The target was thioredoxin from Flavobacteriaceae.

Target sequence: MKKILFILLFTVFTSINGIAQGLTWHTNMDEAFDIAAKEEKPLMLFFTGSDWCGWCIKLQNEVFKTADFKKWAKDNVVLVELDYPKRTPQAQELKTQNYELQRMFNVRGYPTVFFANPQNMAEGKKNLNSLGSTGFVRGGAEKWLAVANNIIKK

Starting binder sequence: QLRLRFDGSDFTIIADIRRKDDDLYFNFKVYADGDFDEDIAFEYFQALERIAARIAKELNKPGIINYAYIDKNNGETLLQWAKFRDPQ

This is the structural model for those sequences.
Amino acid sequence: MKKILFILLFTVFTSINGIAQGLTWHTNMDEAFDIAAKEEKPLMLFFTGSDWCGWCIKLQNEVFKTADFKKWAKDNVVLVELDYPKRTPQAQELKTQNYELQRMFNVRGYPTVFFANPQNMAEGKKNLNSLGSTGFVRGGAEKWLAVANNIIKK
Amino acid sequence: QLRLRFDGSDFTIIADIRRKDDDLYFNFKVYADGDFDEDIAFEYFQALERIAARIAKELNKPGIINYAYIDKNNGETLLQWAKFRDPQ
């Protein structure tokens, strides 16, 4: 009886922690592209500065860390973090990839979130068809997701 | 530390420049009348960015530049974003 009670309490505790489990944020664009193409989902490209950008941190805390966003993202997009750190070491291949993507999407500042459809082209060439972009939106997850849904419905 | 105000016929610019830890912080707010025009807003921000770059270079300090474009009539923030500026 007592052992069964402790097992039930442990199971409930682990289930609660499992519900809080985070999403997968890809950092490799080529891998994220292939997943998005296979799952027939748009990519969500999050251009950020993890160690200097206050607005980026605010967007993460008010939107991306919420349960509503996590549920929505799992069903609707493939997440890609494109980080531009200034004080934290970054592997050169990630730095090069992220710089090329910043140029491709003409990113003017941070945060910027682009939604794009993956498109496989002839001879193995890969293309990203932009659906639109957004940045920081006041009003928390509800307001931000309303904007994001309008972009990806196209 | 330093706050400047520039008034035009159709806009007001508030520039707040301060030092915190090892970084410079540039908070640039543009309050504008009339219809929002994103391209005009970015022209203001480009000019302000050049000023921030000069200051960061002269002080040999990295800068974090925060921009806000605000509707003068209702106080609504229409754009807000940030850049990191190396002192070079």
């Amino acid at each position: 009886m007592k052992k069964i009670l402790f097992i039930l309490l442990f199971t409930v505790f682990t289930s609660i922690n499992g519900i809080a489990q985070g999403l997968t944020w890809h950092t490799n664009m080529d891998e994220a592209f292939d997943i998005a193409a296979k799952e027939e989902k748009p990519l969500m490209l999050f251009f950020t500065g993890s160690d200097w950008c206050g607005w980026c941190i605010k967007l993460q805390n008010e939107v991306f860390k919420t349960a509503d966003f996590k549920k929505w993202a799992k069903d609707n997009v493939v997440l890609v973090e494109l980080d531009y750190p200034k004080r934290t070491p970054q592997a050169q291949e990630l730095k090069t990839q992220n710089y090329e993507l910043q140029r491709m999407f003409n990113v003017r500042g941070y945060p910027t979130v682009f939604f794009a459809n993956p498109q496989n082209m002839a001879e193995g060439k890969k293309n990203l068809n932009s659906l639109g972009s957004t940045g920081f939106v006041r009003g928390g997850a509800e307001k931000w997701l309303a904007v994001a849904n309008n972009i990806i419905k196209k | 530390q330093l706050r400047l105000r520039f008034d035009g016929s159709d806009f007001t610019i508030i520039a707040d420049i301060r030092r915190k830890d090892d970084d410079l912080y540039f908070n640039f707010k543009v309050y504008a009348d009339g219809d929002f025009d994103e391209d005009i807003a970015f022209e203001y921000f480009q000019a302000l960015e050049r000023i921030a770059a000069r200051i960061a270079k002269e002080l040999n300090k990295p800068g974090i530049i925060n921009y806000a474009y605000i509707d003068k009539n209702n106080g609504e923030t229409l754009l807000q974003w940030a850049k990191f500026r190396d002192p070079q």

All structures and binding effects described here came from computation rather than measurement.

The first variant, Asp23Lys in the binder's third strand, was expected to hurt binding. Asp23 had formed a salt bridge with the target's Arg87, and with lysine there the binder could not be placed reliably. Facing an arginine with another positive charge probably turned attraction into repulsion. The starting design remained the current lead.

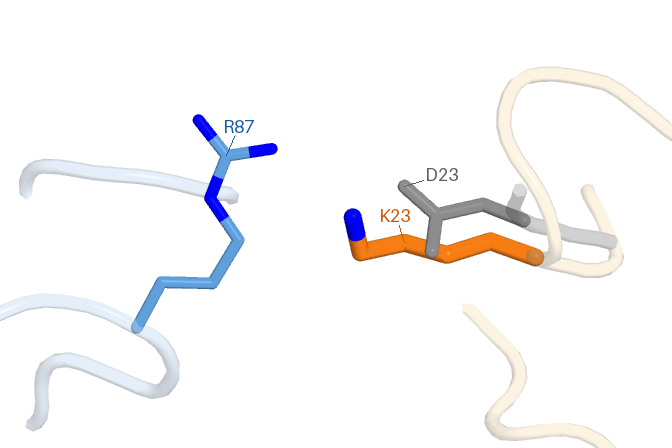
Asp23Lys is shown with the target's Arg87, with the old side chain in gray, the new one in orange and target residues in blue. Dashes in these pictures mark polar contacts in a single prediction; a bond that most other predictions lack is treated as absent in the text.

Ala82Leu, in the fifth strand, was far inferior by the score and was dropped. Ala82 had made a backbone-to-backbone hydrogen bond with the target's Tyr110, whereas the variant had no dependable binding mode. Leucine may have been too bulky where the two main chains came so close.

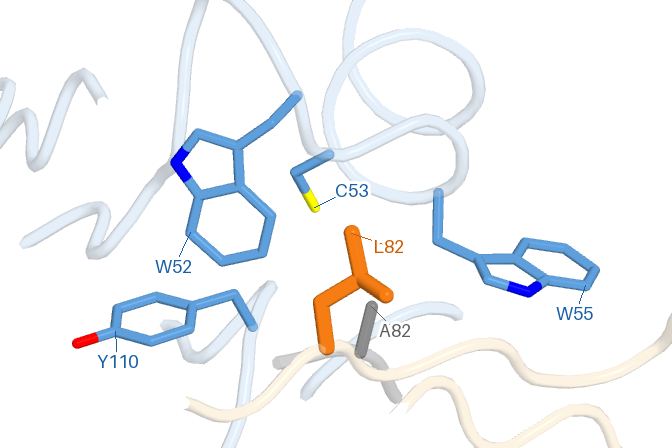
Ala82Leu is shown with the target's Trp52, Cys53, Trp55 and Tyr110.

Ala82Ser was expected to help greatly, and it became the current lead. Serine kept the backbone bond to the target's Tyr110, and elsewhere the binder's Glu38 gained a salt bridge with the target's Arg108. Serine probably fitted because it added only a hydroxyl, although the local contacts did not explain so large a gain.

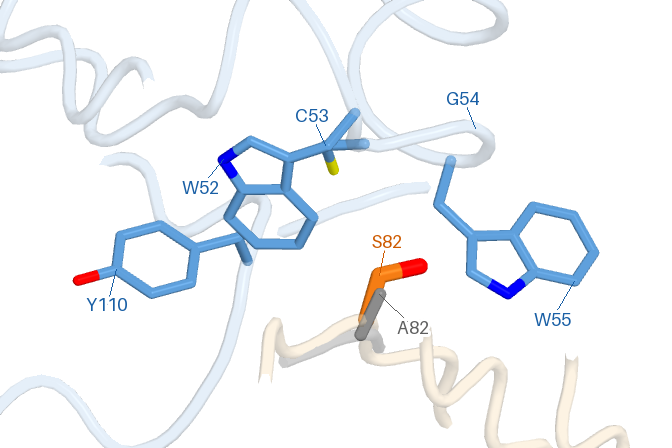
Ala82Ser is shown with the target's Trp52, Cys53, Gly54, Trp55 and Tyr110.

Phe42Tyr with Phe84Trp was superior by the score, and both were carried forward. In the binder's first helix, Tyr42 lay against the target's Arg108, as phenylalanine had. On the fifth strand, Trp84 likewise kept the contacts with the target's Trp52 and Lys86. Aromatic rings pair well with positive side chains and with other rings, and these larger ones may have done so better, but neither substitution could be credited alone.

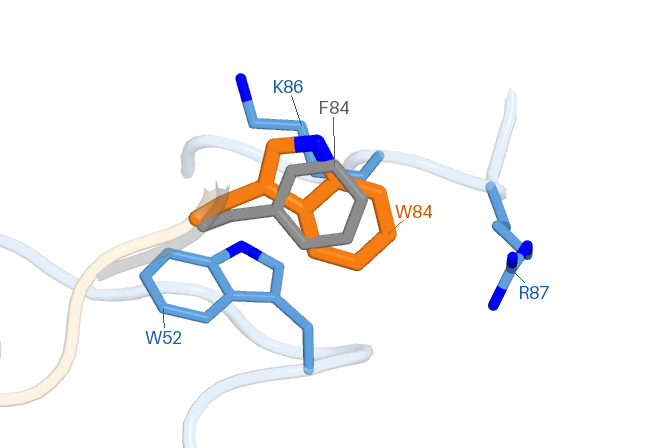
Phe84Trp is shown with the target's Trp52, Lys86 and Arg87.

Combining Asn66Leu and Ser82Asn was expected to hurt badly, and neither was kept. Asn66, on the fourth strand, had only grazed the target's Trp55, while Ser82 had bonded to the backbone of its Tyr110. The variant yielded no trustworthy complex. Crowding at position 82 would agree with the earlier leucine result, though Leu66 may have contributed.

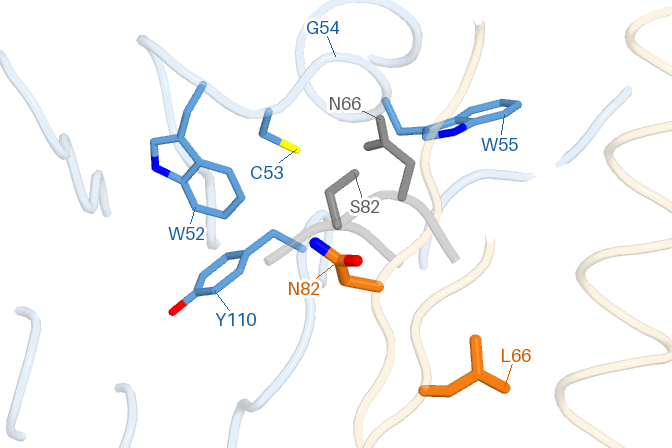
Ser82Asn and Asn66Leu are shown with the target's Trp52, Cys53, Gly54, Trp55 and Tyr110.

Thr77Glu, in a binder loop, was expected to help and became the current lead. Threonine had scarcely reached the target's Arg138, but the longer, negative glutamate lay along it and formed a salt bridge. The neighboring strands also seemed to settle in: the binder's Tyr67 gained a backbone hydrogen bond to the target's Trp55, while its Trp81 and Ser82 gained packing against the target's Tyr110 and Cys53, respectively.

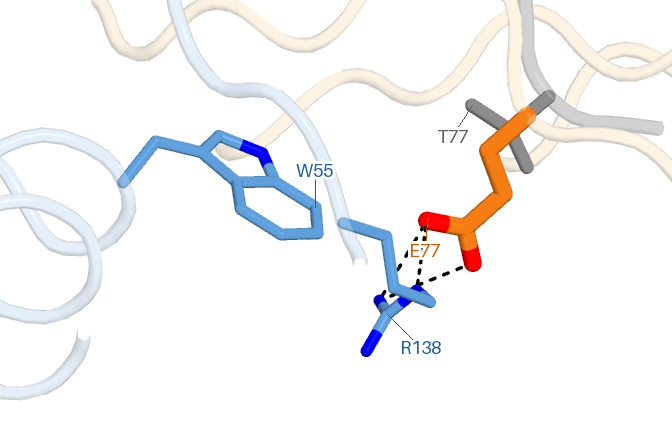
Thr77Glu is shown with the target's Trp55 and Arg138.

By the score, Asp39Arg in the first helix was inferior to the current lead. Asp39 had been salt-bridged to the target's Arg108, whereas arginine found no stable partner. The binder also lost the Glu38 bridge to Arg108, the packing of Trp81 on the target's Tyr110 and a hydrogen bond from Ser82 to the target's Gly54 backbone. The reversal probably spoiled an acidic patch suited to Arg108, and it was discarded.

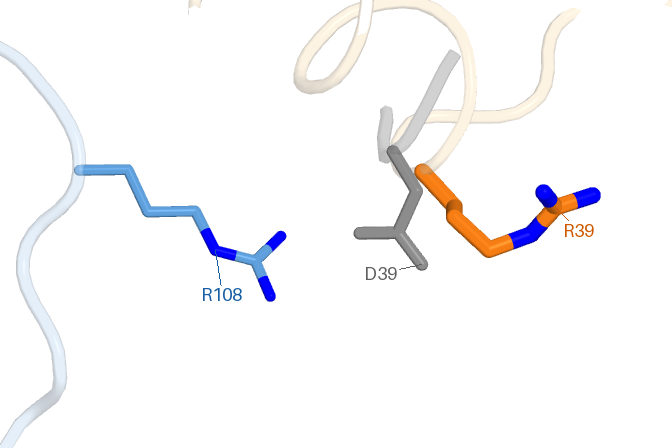
Asp39Arg is shown with the target's Arg108.

Glu38Tyr together with Glu77Leu came out far inferior by the score and was not retained. Tyr38 gave up the salt bridge to the target's Arg108 and made no lasting contact in its place. Leu77 still rested against the target's Arg138 but could not pair with its charge, and the binder's Ser82 lost its bond to the target's Gly54. Removing two salt bridges was the likely cost, though their shares could not be separated.

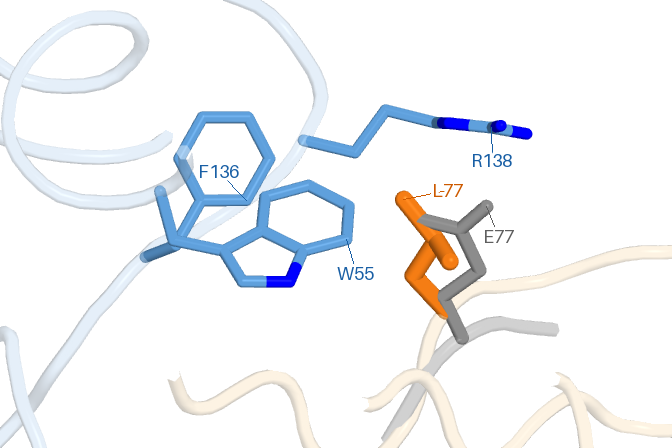
Glu77Leu is shown with the target's Trp55, Phe136 and Arg138.

Gln80Val, on the fifth strand, was expected to make little difference, so the current lead stood. Valine packed against the target's Trp55 and Phe136 just as glutamine had, suggesting that these rings needed nonpolar contact more than an amide. The bond from the binder's Ser82 to the target's Gly54 disappeared here too, so its loss alone did not seem costly.

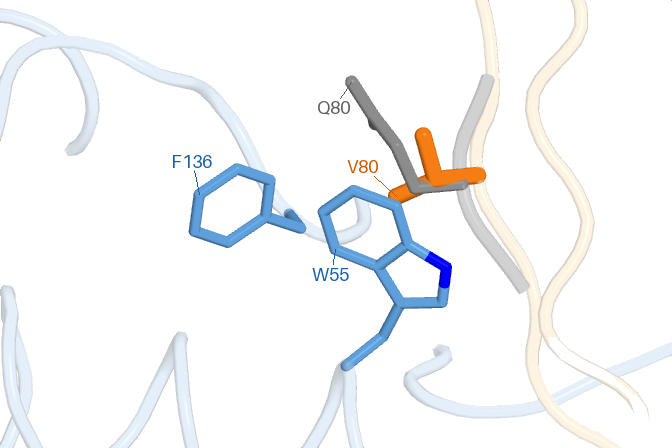
Gln80Val is shown with the target's Trp55 and Phe136.

Pairing Asp23Glu with Gln80Val was about level by the score, and neither was adopted. Glu23 preserved the salt bridge to the target's Arg87, and Val80 again met its Trp55 and Phe136, with the same loss of the binder's bond to Gly54. Set beside the lysine result, this suggested that charge mattered more than length at position 23.

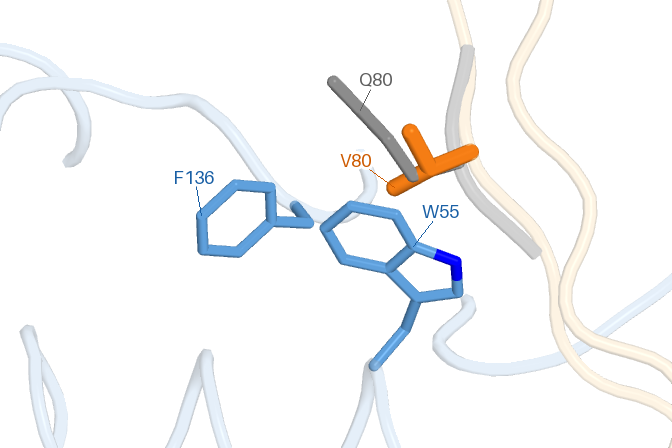
Gln80Val, from the variant that also carried Asp23Glu, is shown with the target's Trp55 and Phe136.

Ala68Pro with Lys83His was expected to hurt severely and was set aside. Ala68, on the fourth strand, had brushed the target's Trp55, but proline made no consistent contact. His83, on the fifth, stayed at the fringe of the target's Trp52, as lysine had, and also grazed its Tyr110. The binder shifted, and its Tyr67, Trp81 and Ser82 lost the contacts gained with Thr77Glu. Proline, which lacks a backbone amide hydrogen, may have distorted the strand, but it was not tested alone.

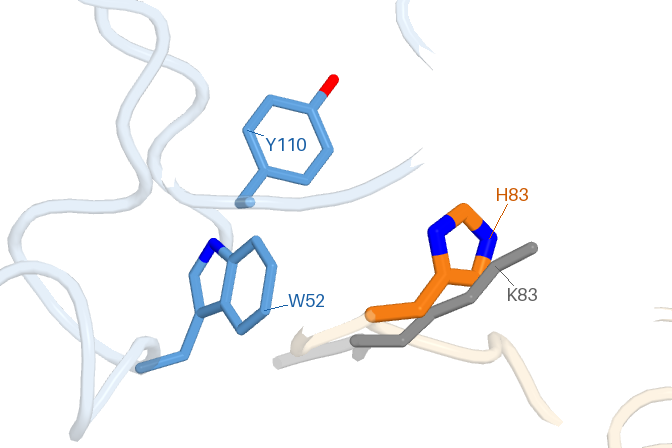
Lys83His is shown with the target's Trp52 and Tyr110.

Ile64Met, on the fourth strand, proved inferior by the score, and isoleucine stayed. Both residues packed against the target's Trp52, and the only loss was the seemingly dispensable bond from the binder's Ser82 to the target's Gly54. The contacts thus left the result unexplained, although a branched isoleucine generally suits a strand better than a flexible methionine.

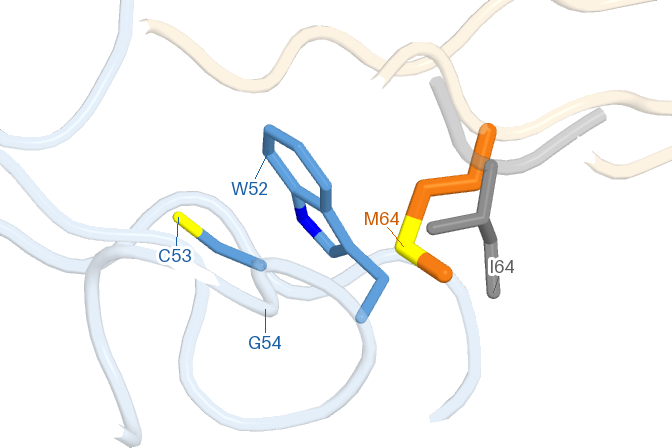
Ile64Met is shown with the target's Trp52, Cys53 and Gly54.

Asp39Phe was expected to hurt a great deal and was rejected. The ring made no persistent contact, and the target's Arg108 lost its salt bridges to both Asp39 and Glu38 of the binder. The binder's Trp81 gained a hydrogen bond to the target's Gly109 backbone, while its Ser82 lost the one to Gly54. Since both arginine and phenylalanine fared poorly here, the missing negative charge was the likeliest common cause.

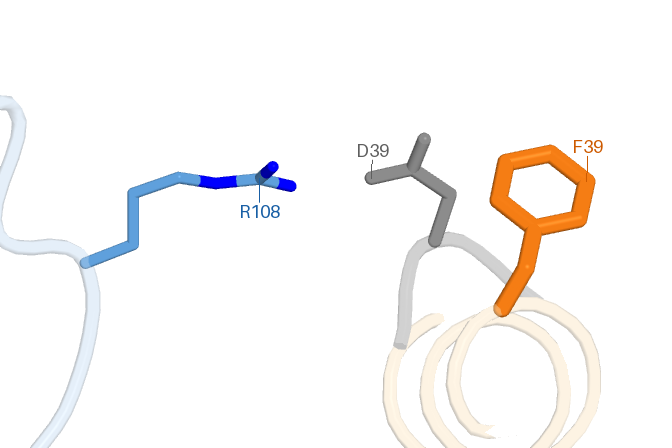
Asp39Phe is shown with the target's Arg108.

The variant carrying Tyr42Arg and Glu77Gln was far inferior by the score, leaving the current lead in place. Arg42 replaced a ring with a positive charge beside the target's Arg108, and the binder's bridges from Glu38 and Asp39 both vanished. Neutral Gln77 lost the bridge to the target's Arg138, only skimming it and Trp55. The binder again gained the bond to Gly109 and lost the one to Gly54. Either substitution could have been costly, as each undid a pairing with a target arginine.

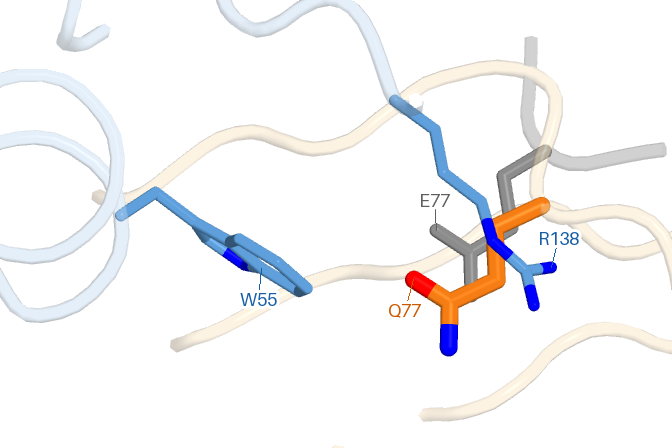
Glu77Gln is shown with the target's Trp55 and Arg138.

Asn66Arg plus Lys83Tyr was expected to hurt, and both were left behind. Arg66 packed against the target's Trp55, where asparagine had made only glancing contact with Gly54 and Trp55. Tyr83 remained peripheral, near the target's Trp52 and Arg108, and the binder's Trp81 lost its packing on the target's Tyr110. That loss may have outweighed the new contact, but it could not be assigned to either substitution.

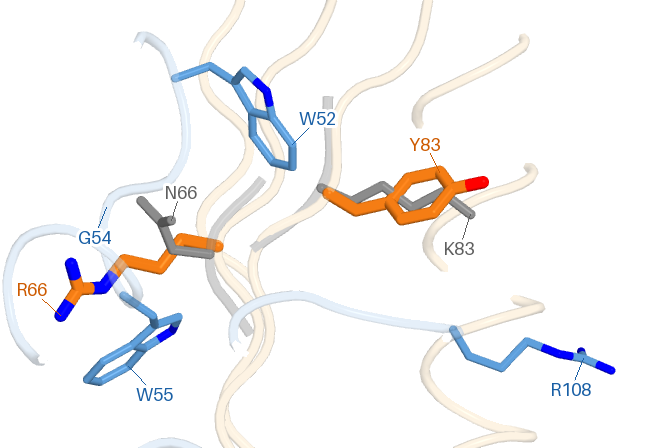
Asn66Arg and Lys83Tyr are shown with the target's Trp52, Gly54, Trp55 and Arg108.

Tyr42Asp was far inferior by the score and was not taken up. An acid might have seemed a natural partner for the target's Arg108, yet the short aspartate hardly reached it. The binder also lost the Glu38 and Asp39 bridges and the backbone bond from Tyr67 to the target's Trp55. Because both bridges had also disappeared in the Arg42 variant, the ring probably held Arg108 where the acids could reach it.

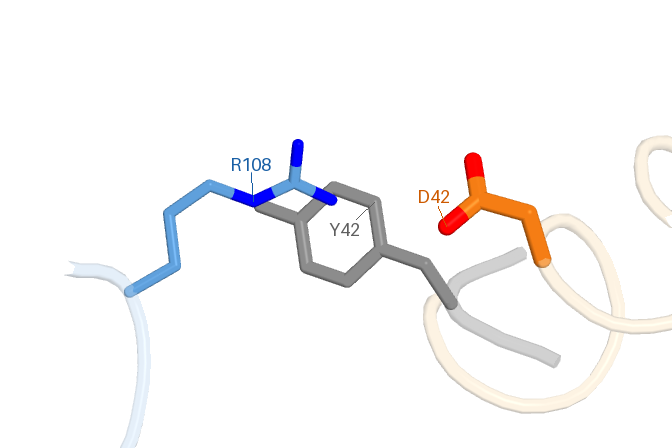
Tyr42Asp is shown with the target's Arg108, with the old binder laid onto the new pose.

Ser82Phe with Trp84Gln was expected to hurt substantially, so the current lead was kept. Ser82 had nestled against the target's Cys53 and hydrogen-bonded to the backbones of its Gly54, Trp55 and Tyr110, while Trp84 had covered its Trp52 and Lys86. No convincing complex emerged for the variant. Phenylalanine probably overfilled the serine's site, though losing the ring at position 84 may also have mattered.

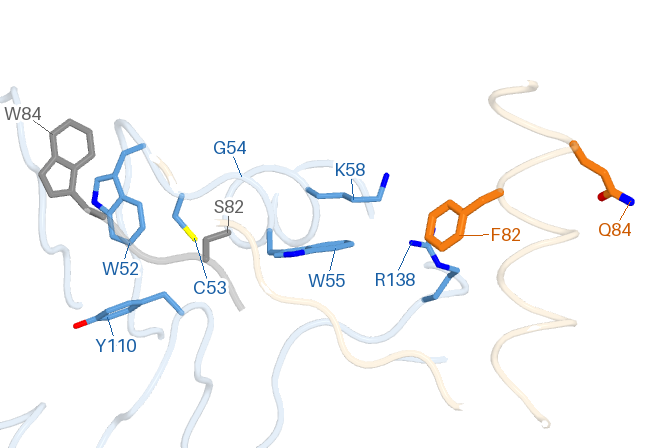
Ser82Phe and Trp84Gln are shown with the target's Trp52, Cys53, Gly54, Trp55, Lys58, Tyr110 and Arg138, with the variant laid onto the earlier design's pose.

The best design overall carried Phe42Tyr, Thr77Glu, Ala82Ser and Phe84Trp. It was far superior to the starting design by the score, and its interface was predicted with confidence.

Final binder sequence: QLRLRFDGSDFTIIADIRRKDDDLYFNFKVYADGDFDEDIAYEYFQALERIAARIAKELNKPGIINYAYIDKNNGEELLQWSKWRDPQ

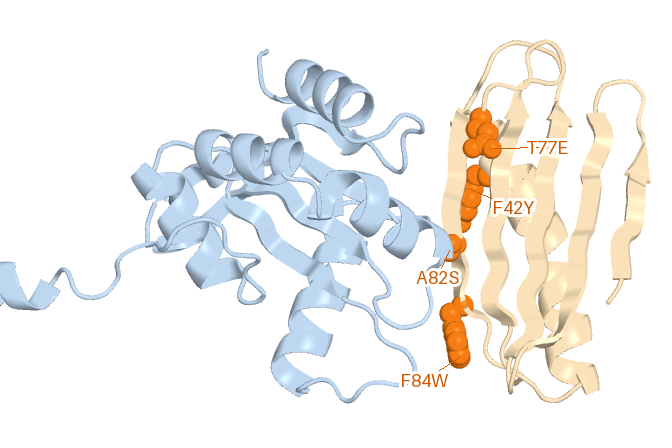
The final complex is shown with the target in pale blue, the binder in pale orange and the side chains that differ from the start as orange spheres.

The predictions favored a binder whose fifth strand ran close to the target's Cys53 and Tyr110, with a very small residue at binder position 82. Serine did best there, and every variant with something larger lacked a reliable complex. Around it, they favored aromatic or nonpolar packing: the binder's Ile64 and Trp84 on the target's Trp52, and its Trp81 on the target's Arg108, Gly109 and Tyr110. The binder's Tyr67 added a backbone bond to Trp55, and position 80 accepted glutamine or valine against Trp55 and Phe136.

The predictions also favored acids opposite the target's arginines: aspartate or glutamate at binder position 23 for Arg87, glutamate at 77 for Arg138, and Glu38 and Asp39 for Arg108, supported by an aromatic ring at 42. They argued against neutralizing or reversing those charges, replacing that ring with a charged residue, adding bulk at 82 and, less certainly, placing proline in the fourth strand.